A glycine sat in the middle of the binding site on phosphoribosyl-ATP pyrophosphatase from Azospirillum brasilense. Having no side chain, it left a low spot on a helical surface of aliphatic and polar residues, and a 65-residue minibinder lay across it. All structures and binding effects here were computed rather than measured, so they may be mistaken.

The target sequence: MAEDKISAAVLDRLYATVQARKGADPETSYTAKLFHRGTAKIAQKVGEEAVETVIEAVRGDKAAMASESADLLYHLMVLWADAGLEPAAVWEKLAQREGTSGIAEKNARKS

The starting binder: SIPDAFIRIMIGLLLGMSNETTINVMKTWIKFLRRKLKKYRHPDVQSVLKQVISRLKEIIKELRQ

This is the structural model for those sequences.
Amino acid sequence: MAEDKISAAVLDRLYATVQARKGADPETSYTAKLFHRGTAKIAQKVGEEAVETVIEAVRGDKAAMASESADLLYHLMVLWADAGLEPAAVWEKLAQREGTSGIAEKNARKS
Amino acid sequence: SIPDAFIRIMIGLLLGMSNETTINVMKTWIKFLRRKLKKYRHPDVQSVLKQVISRLKEIIKELRQ
């Protein structure tokens, strides 16, 4: 099994690719076109891909759900890059939640 | 519920935007959701999409006040 090629590390590589495309030609790069169109358009696309993912989850189509999840993650990387948010900051938040129980974390967020 | 959690995420995507920009994006989402209602006949999909559309319309109304 190609363990290093198919893991969560693909998200860091995807973010690096998205970042590299910021300076690319919007006429030849979909990613560059998204950056050119701006934050509201990127947020719109994230919402649409989230809708698609939820539809496939409700339908029980795992293959389609995986495809829509990949599209969602891609647009989320674009949104983070547009905002200047490094993925490590997000991973840190997730790691902090691993260190607390679901109940404890829920209560902390409310107070 | 799926619609409530979904709406919270959608609102979060638009944090910091003007009311005008927020309304415009939500109108675009409603148009997109209506296209999906035409495509998918699955009752549970219909139910979720209709609830999200209804909630988005309520938010737009509140933002215009």

That glycine was target Gly47, and binder Trp29, on helix 2, rested against it. Binder helix 1 covered target Val46, Ala50, Val51 and Val54, while helix 3 and the loop before it reached target Ile55 through Arg59. Each mutant was built from, and compared with, the best design so far, the incumbent.

## Mutant 1

The first mutant, Ile9Phe+Thr28Asn+Asp44Ile, was predicted to bind more strongly than the starting design. On binder helix 1, Phe9 reached target Val46 and Ala50, where isoleucine had made no lasting contact. On helix 2, Asn28 kept threonine's packing against target Gln44 and added a hydrogen bond. On helix 3, Ile44 settled against target Val58, a nonpolar partner that aspartate had only grazed. Any of these could have helped, and all three were carried forward.

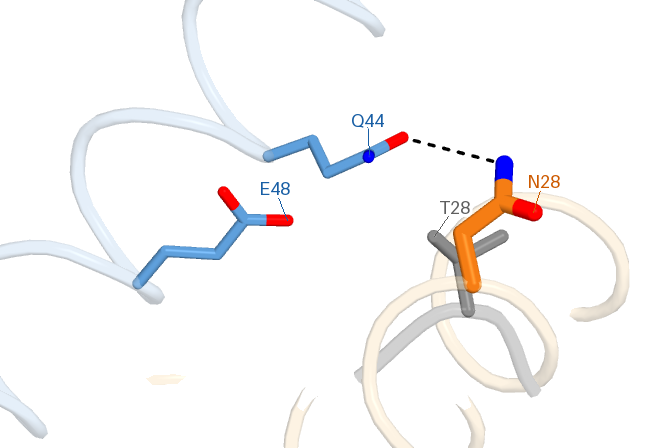
Binder edit Thr28Asn near target Gln44 and Glu48, with the old side chain gray, the new one orange and target residues blue. Each close-up shows one of several predicted models, with close polar atoms joined by dashes; the text counts only contacts that most of the models share.

## Mutant 2

For the binder carrying Leu33Asp+Tyr40Thr, the modelled association was disfavored relative to the incumbent. Binder Tyr40 had reached from its loop to lie against target Ile55 and Arg59 and hydrogen-bond to Glu56; threonine kept none of that. On helix 2, Asp33 put a charge against target Val51 in place of leucine's hydrocarbon. Both changes were plausibly costly, and neither was kept.

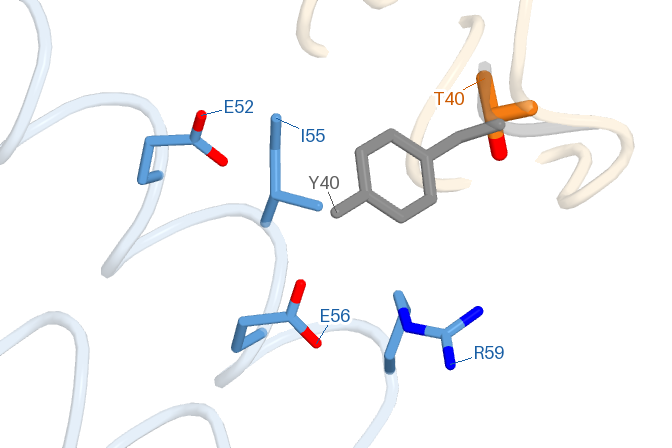
Binder edit Tyr40Thr with target Glu52, Ile55, Glu56 and Arg59.

## Mutant 3

Introduced into the incumbent, Phe6Leu+Trp29Asp+Ile44Glu roughly preserved predicted binding. Binder Leu6 held on to target Val51 and Val54 but lost Ala50, and binder Glu44 still leaned on target Val58. Asp29 gave up tryptophan's hold on target Gln44 and Gly47 and sat near the like charge of Glu48. These contacts suggested a loss and did not explain the tie. The incumbent stayed.

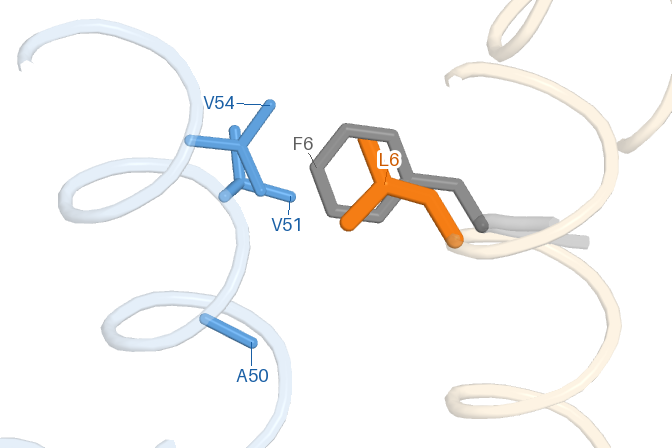
Binder edit Phe6Leu with target Ala50, Val51 and Val54.

## Mutant 4

The complex with the Phe6Leu+Met10Tyr+Leu13Glu mutant was predicted to be far less tight than the incumbent's. On binder helix 1, Phe6 had covered target Ala50, Val51 and Val54, Met10 had brushed Gly47 and Val51, and Leu13 had rested on Val46. A charge on this greasy face may have been disruptive, but the mutant could not be placed reliably, so its contacts were unknown. It was dropped.

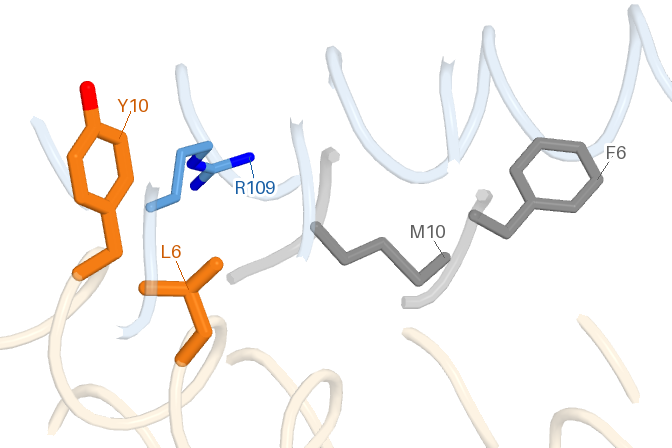
Binder edits Phe6Leu+Met10Tyr near target Arg109, with the old binder laid onto the new pose.

## Mutant 5

Next came Val48Ile, and this binder was computed to bind more strongly than the incumbent. Valine, on binder helix 3, had no stable contact with the target, while isoleucine, one carbon larger, just reached target Val58. So faint a touch hardly explained the gain, though better packing within the binder may have contributed. Ile48 was carried forward.

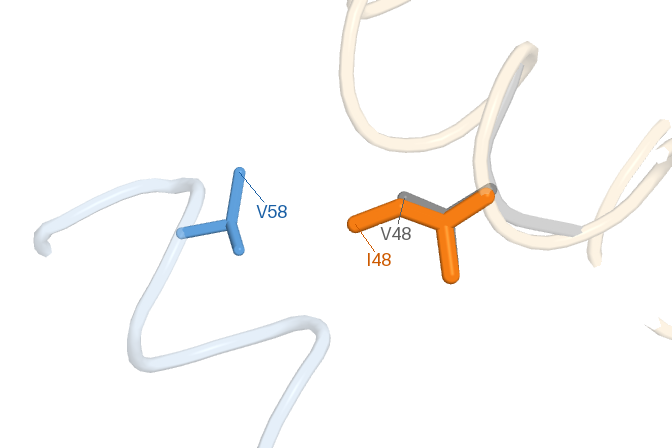
Binder edit Val48Ile with target Val58.

## Mutant 6

With Trp29Tyr, the predicted association was strongly disfavored relative to the incumbent. Tyrosine still lay against target Gln44 and Gly47 and also met Glu48, but its hydrogen bond went to the backbone of target Ala43 instead of Gln44. Binder Leu13 picked up target Ala43 too. Being aromatic was apparently not enough to reproduce the indole's fit over the glycine, and Trp29 stayed.

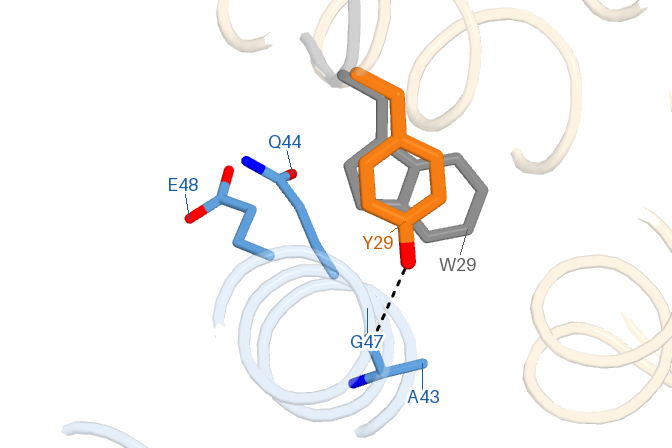
Binder edit Trp29Tyr with target Ala43, Gln44, Gly47 and Glu48.

## Mutant 7

Built into the incumbent, Arg41Lys+Ile44Met left modelled binding about where it was. Binder loop position 41 had no regular target partner with either basic residue. Met44 rested on target Val58 as isoleucine had, and binder Lys36 added packing against target Glu52. The swaps seemed tolerated, but neither was adopted.

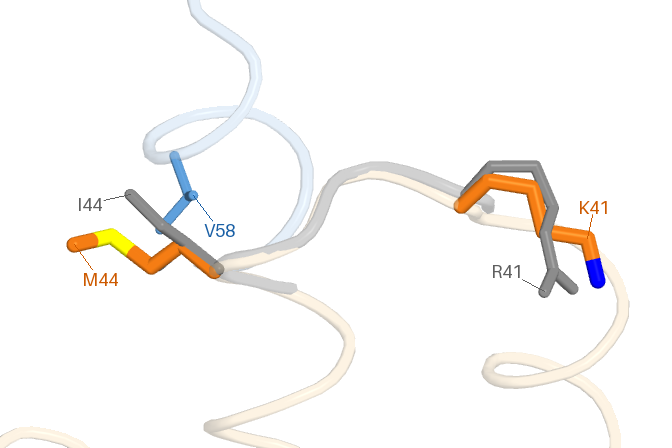
Binder edits Arg41Lys+Ile44Met with target Val58.

## Mutant 8

The target was predicted to hold the Phe32Arg+Val45Ile mutant far less tightly than the incumbent. On binder helix 2, Phe32 had spanned target Glu48, Val51 and Glu52; arginine kept only Glu48, forming a salt bridge, and approached the like charge of target Lys41. On helix 3, Ile45 added target Arg59 to valine's Ile55 and Val58. Meanwhile, binder His42 lost target Arg59, and binder Leu49 lost target Ile55. This mutant alone could not separate the edits, and both were discarded.

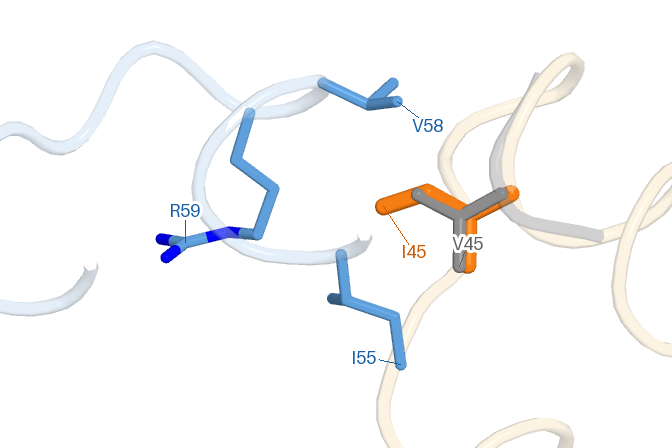
Binder edit Val45Ile with target Ile55, Val58 and Arg59.

## Mutant 9

Phe6Tyr+Leu49Val gave a binder expected to bind more weakly than the incumbent. Binder Tyr6 hydrogen-bonded to the backbone of target Gly47 and Val51, but lost Val54. The shorter Val49 on helix 3 only skimmed target Ile55, and binder Phe9 came off target Val46. The new hydrogen bonds apparently did not repay the lost nonpolar packing, and the incumbent stood.

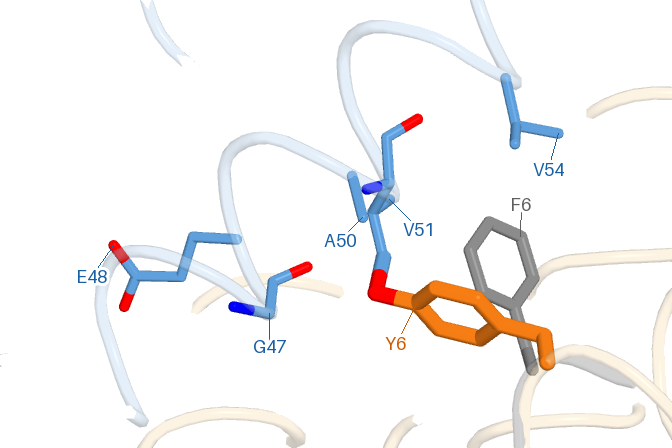
Binder edit Phe6Tyr with target Gly47, Glu48, Ala50, Val51 and Val54.

## Mutant 10

For the binder carrying Trp29Thr, the computed association was heavily disfavored relative to the incumbent. Threonine scarcely reached target Gln44, losing both the backbone hydrogen bond and the cover over Gly47. Binder Phe6 shifted onto that glycine and off target Ala50 and Val54, while binder Leu49 left target Ile55. Removing the large ring seemed to unsettle packing well beyond its own position. The edit was not kept.

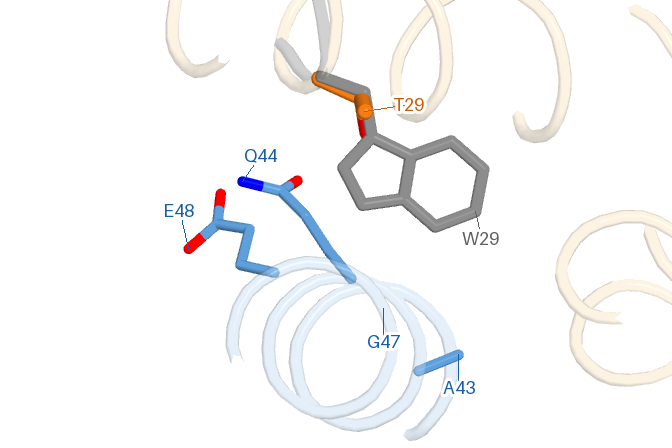
Binder edit Trp29Thr with target Ala43, Gln44, Gly47 and Glu48.

## Mutant 11

Placed in the incumbent, Arg55Gln essentially preserved predicted binding. This position on binder helix 3 made no sustained contact with the target before or after, so its positive charge probably mattered little to the interface. The incumbent kept its arginine.

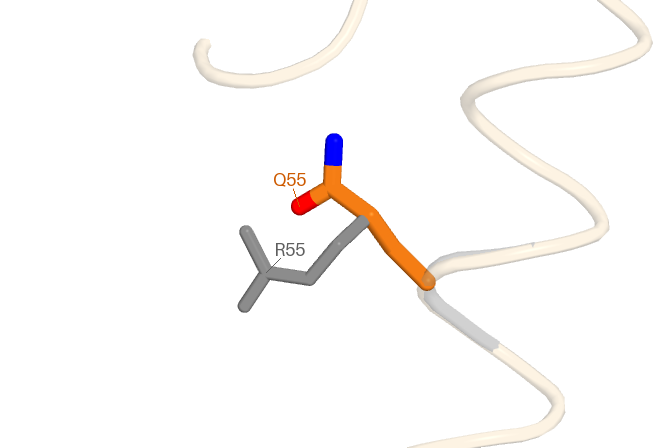
Binder edit Arg55Gln, with no target residue close enough to be drawn.

## Mutant 12

The complex with the Phe32Arg mutant was modelled as far less tight than the incumbent's. Arginine formed salt bridges with target Glu48 and Glu52, but lost the ring's packing on Val51 and came near target Lys45. Binder Lys36 also lost its own salt bridge to target Glu52 and its contact with Ile55. This edit was thus enough for a large predicted loss, perhaps because it traded away nonpolar contact while competing with an existing ion pair. Phe32 stayed.

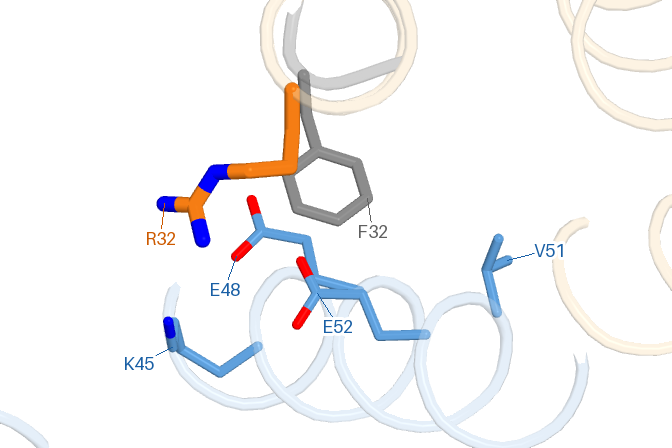
Binder edit Phe32Arg with target Lys45, Glu48, Val51 and Glu52.

## Mutant 13

The Phe6Leu+Arg8Ala+Trp29Thr binder was predicted to bind more weakly than the incumbent. Binder Leu6 retained only target Val51, Thr29 merely brushed target Gln44, and position 8 on helix 1 stayed out of the interface. Smaller side chains presumably covered the target less well, though the contacts did not explain why the loss was milder than with Trp29Thr alone. None of the edits was retained.

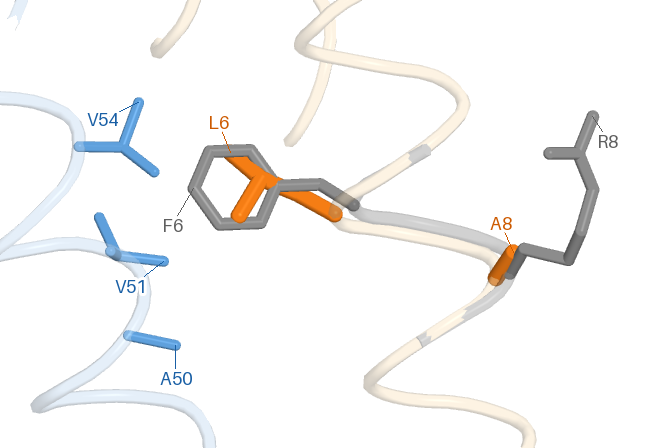
Binder edits Phe6Leu+Arg8Ala with target Ala50, Val51 and Val54.

## Mutant 14

With Met10Ile+Trp29Thr, the modelled association was far less favorable than the incumbent's. Binder Ile10 lost methionine's light touch on target Gly47 and Val51, and Thr29 again hardly met target Gln44. The result resembled Trp29Thr alone, so the missing tryptophan could have accounted for it. Both edits were set aside.

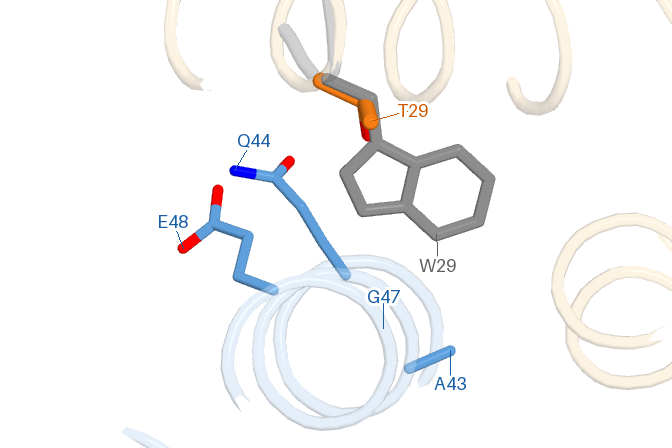
Binder edit Trp29Thr with target Ala43, Gln44, Gly47 and Glu48.

## Mutant 15

Introduced into the incumbent, Trp29Gln greatly loosened predicted binding. Glutamine kept the hydrogen bond to the backbone of target Gln44, but not the packing against Gln44 and Gly47. Binder Phe6 again moved from target Ala50 and Val54 to the glycine. The hydrogen bond alone therefore seemed unable to stand in for the indole, and Trp29 remained.

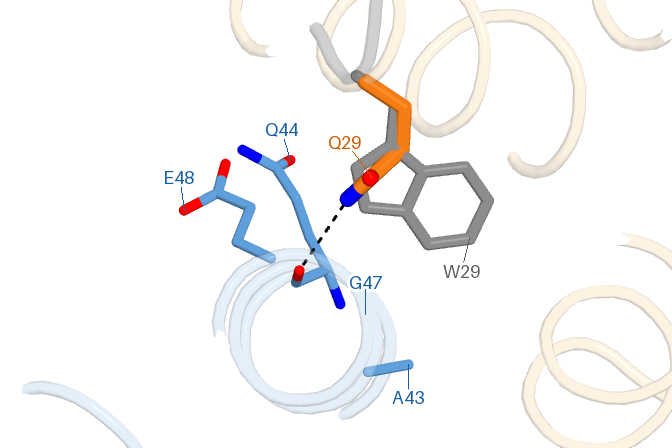
Binder edit Trp29Gln with target Ala43, Gln44, Gly47 and Glu48.

## Mutant 16

The complex with the Leu15Lys+Val52Leu mutant was computed to be slightly tighter than the incumbent's. Binder loop position 15 had no persistent target contact either way. On helix 3, Leu52 just reached target Val51, which valine had not, while binder Leu49 lost target Ile55. These small shifts did not clearly explain the gain or assign it to either edit. Both were carried forward.

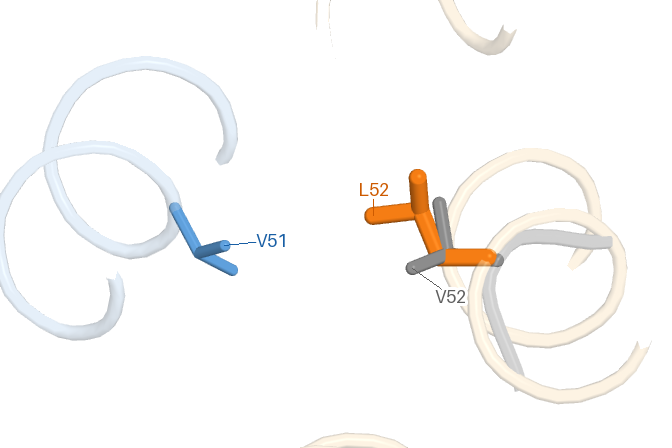
Binder edit Val52Leu with target Val51.

## Mutant 17

Met17Phe+Glu62Arg produced a binder expected to bind about as strongly as the incumbent. In the binder's first loop, Phe17 lay against target Thr39 and Ala40 just as methionine had, suggesting that either nonpolar side chain could serve. Position 62 on helix 3 stayed clear of the target despite the charge reversal. The incumbent was unchanged.

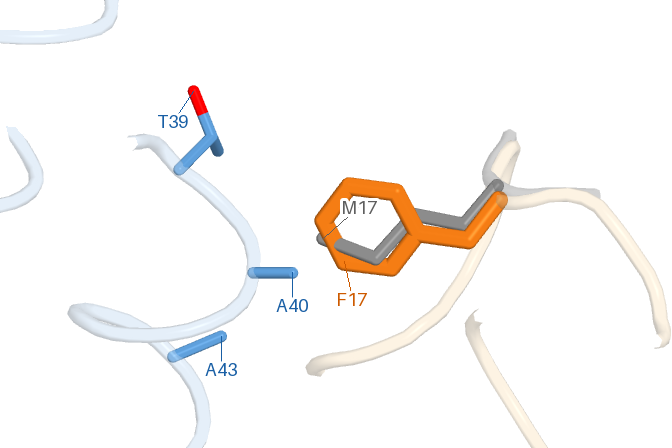
Binder edit Met17Phe with target Thr39, Ala40 and Ala43.

## Mutant 18

For the binder carrying Met17Phe+Trp29Asn, the predicted association was sharply disfavored relative to the incumbent. Phe17 again kept methionine's contacts, but Asn29 only grazed target Gln44. Binder Phe6 traded target Val54 for Gly47, and binder Phe9 lost target Ala50. Since Phe17 had been tolerated in the previous mutant, Trp29Asn was the likelier cause. Neither edit was kept.

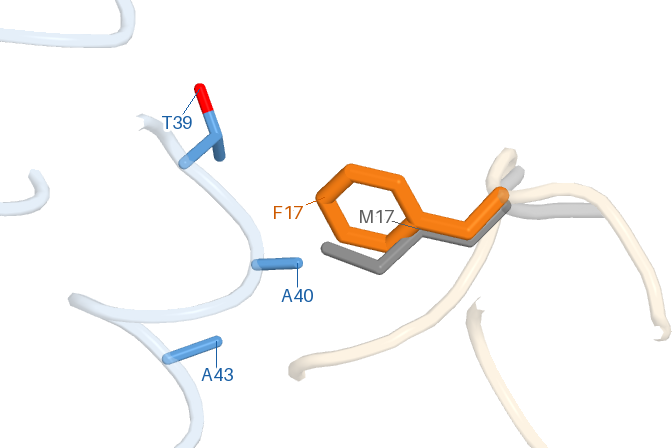
Binder edit Met17Phe with target Thr39, Ala40 and Ala43.

## Mutant 19

Built into the incumbent, Asn28Tyr left computed binding much the same. Tyrosine still rested against target Gln44 but lacked asparagine's hydrogen bond, and binder Val25 lost target Ala40. That bond may have been worth little, or the larger ring may have compensated. Asn28 stayed.

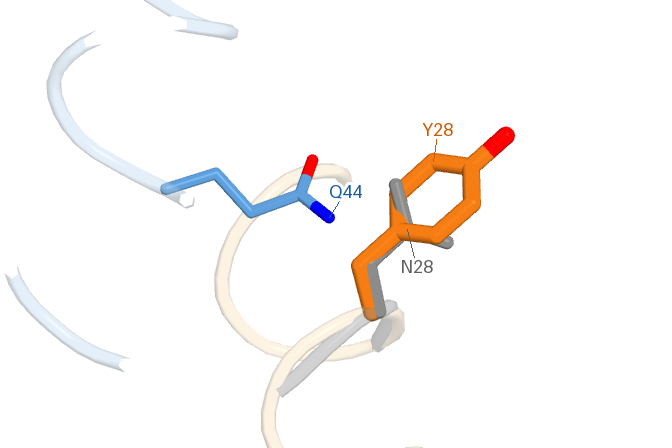
Binder edit Asn28Tyr with target Gln44.

## The final design and its target

The best design was mutant 16, which carried Ile9Phe+Leu15Lys+Thr28Asn+Asp44Ile+Val48Ile+Val52Leu and was predicted to bind far more strongly than the start.

Its sequence: SIPDAFIRFMIGLLKGMSNETTINVMKNWIKFLRRKLKKYRHPIVQSILKQLISRLKEIIKELRQ

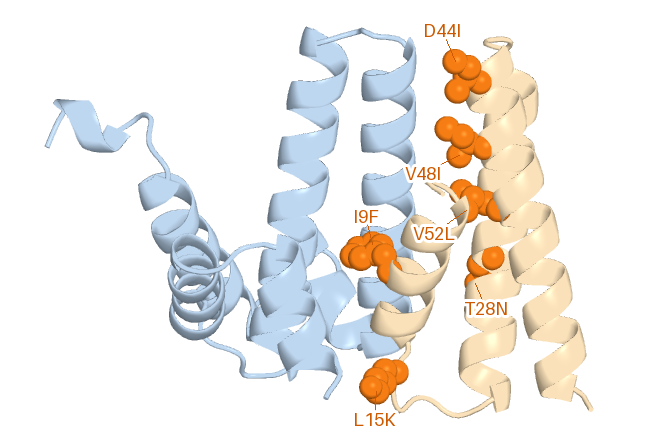
The whole final complex, target pale blue and binder pale orange, with side chains that differ from the start as orange spheres.

The predictions favored an aromatic center on binder helix 2: Trp29 covering target Gly47 and hydrogen-bonding to the Gln44 backbone, and Phe32 lying across target Val51 and the neighboring glutamates. Every lone replacement at either position was heavily penalized, even when it offered a hydrogen bond or salt bridges. The tie in the mutant containing Trp29Asp remained an unexplained exception to the preference for tryptophan.

Around that center, they favored nonpolar cover, with binder Phe6, Phe9 and Leu13 over target Val46, Ala50, Val51 and Val54, binder Leu33 on target Val51, and binder Ile44, Val45 and Ile48 around target Val58. Binder Lys36 and Tyr40 supplied polar partners for target Glu52 and Glu56. Binder positions 17, 28 and 44 accepted alternatives, as did 41, 55 and 62 outside the interface.

Mutants that put acids at binder positions 13 or 33, shortened Tyr40 or Leu49, or added a hydroxyl to Phe6 were disfavored, although each such edit came with others. Overall, the predictions favored broad, close-fitting hydrophobic contact along the target helix, with polar bonds added only where they left that packing intact.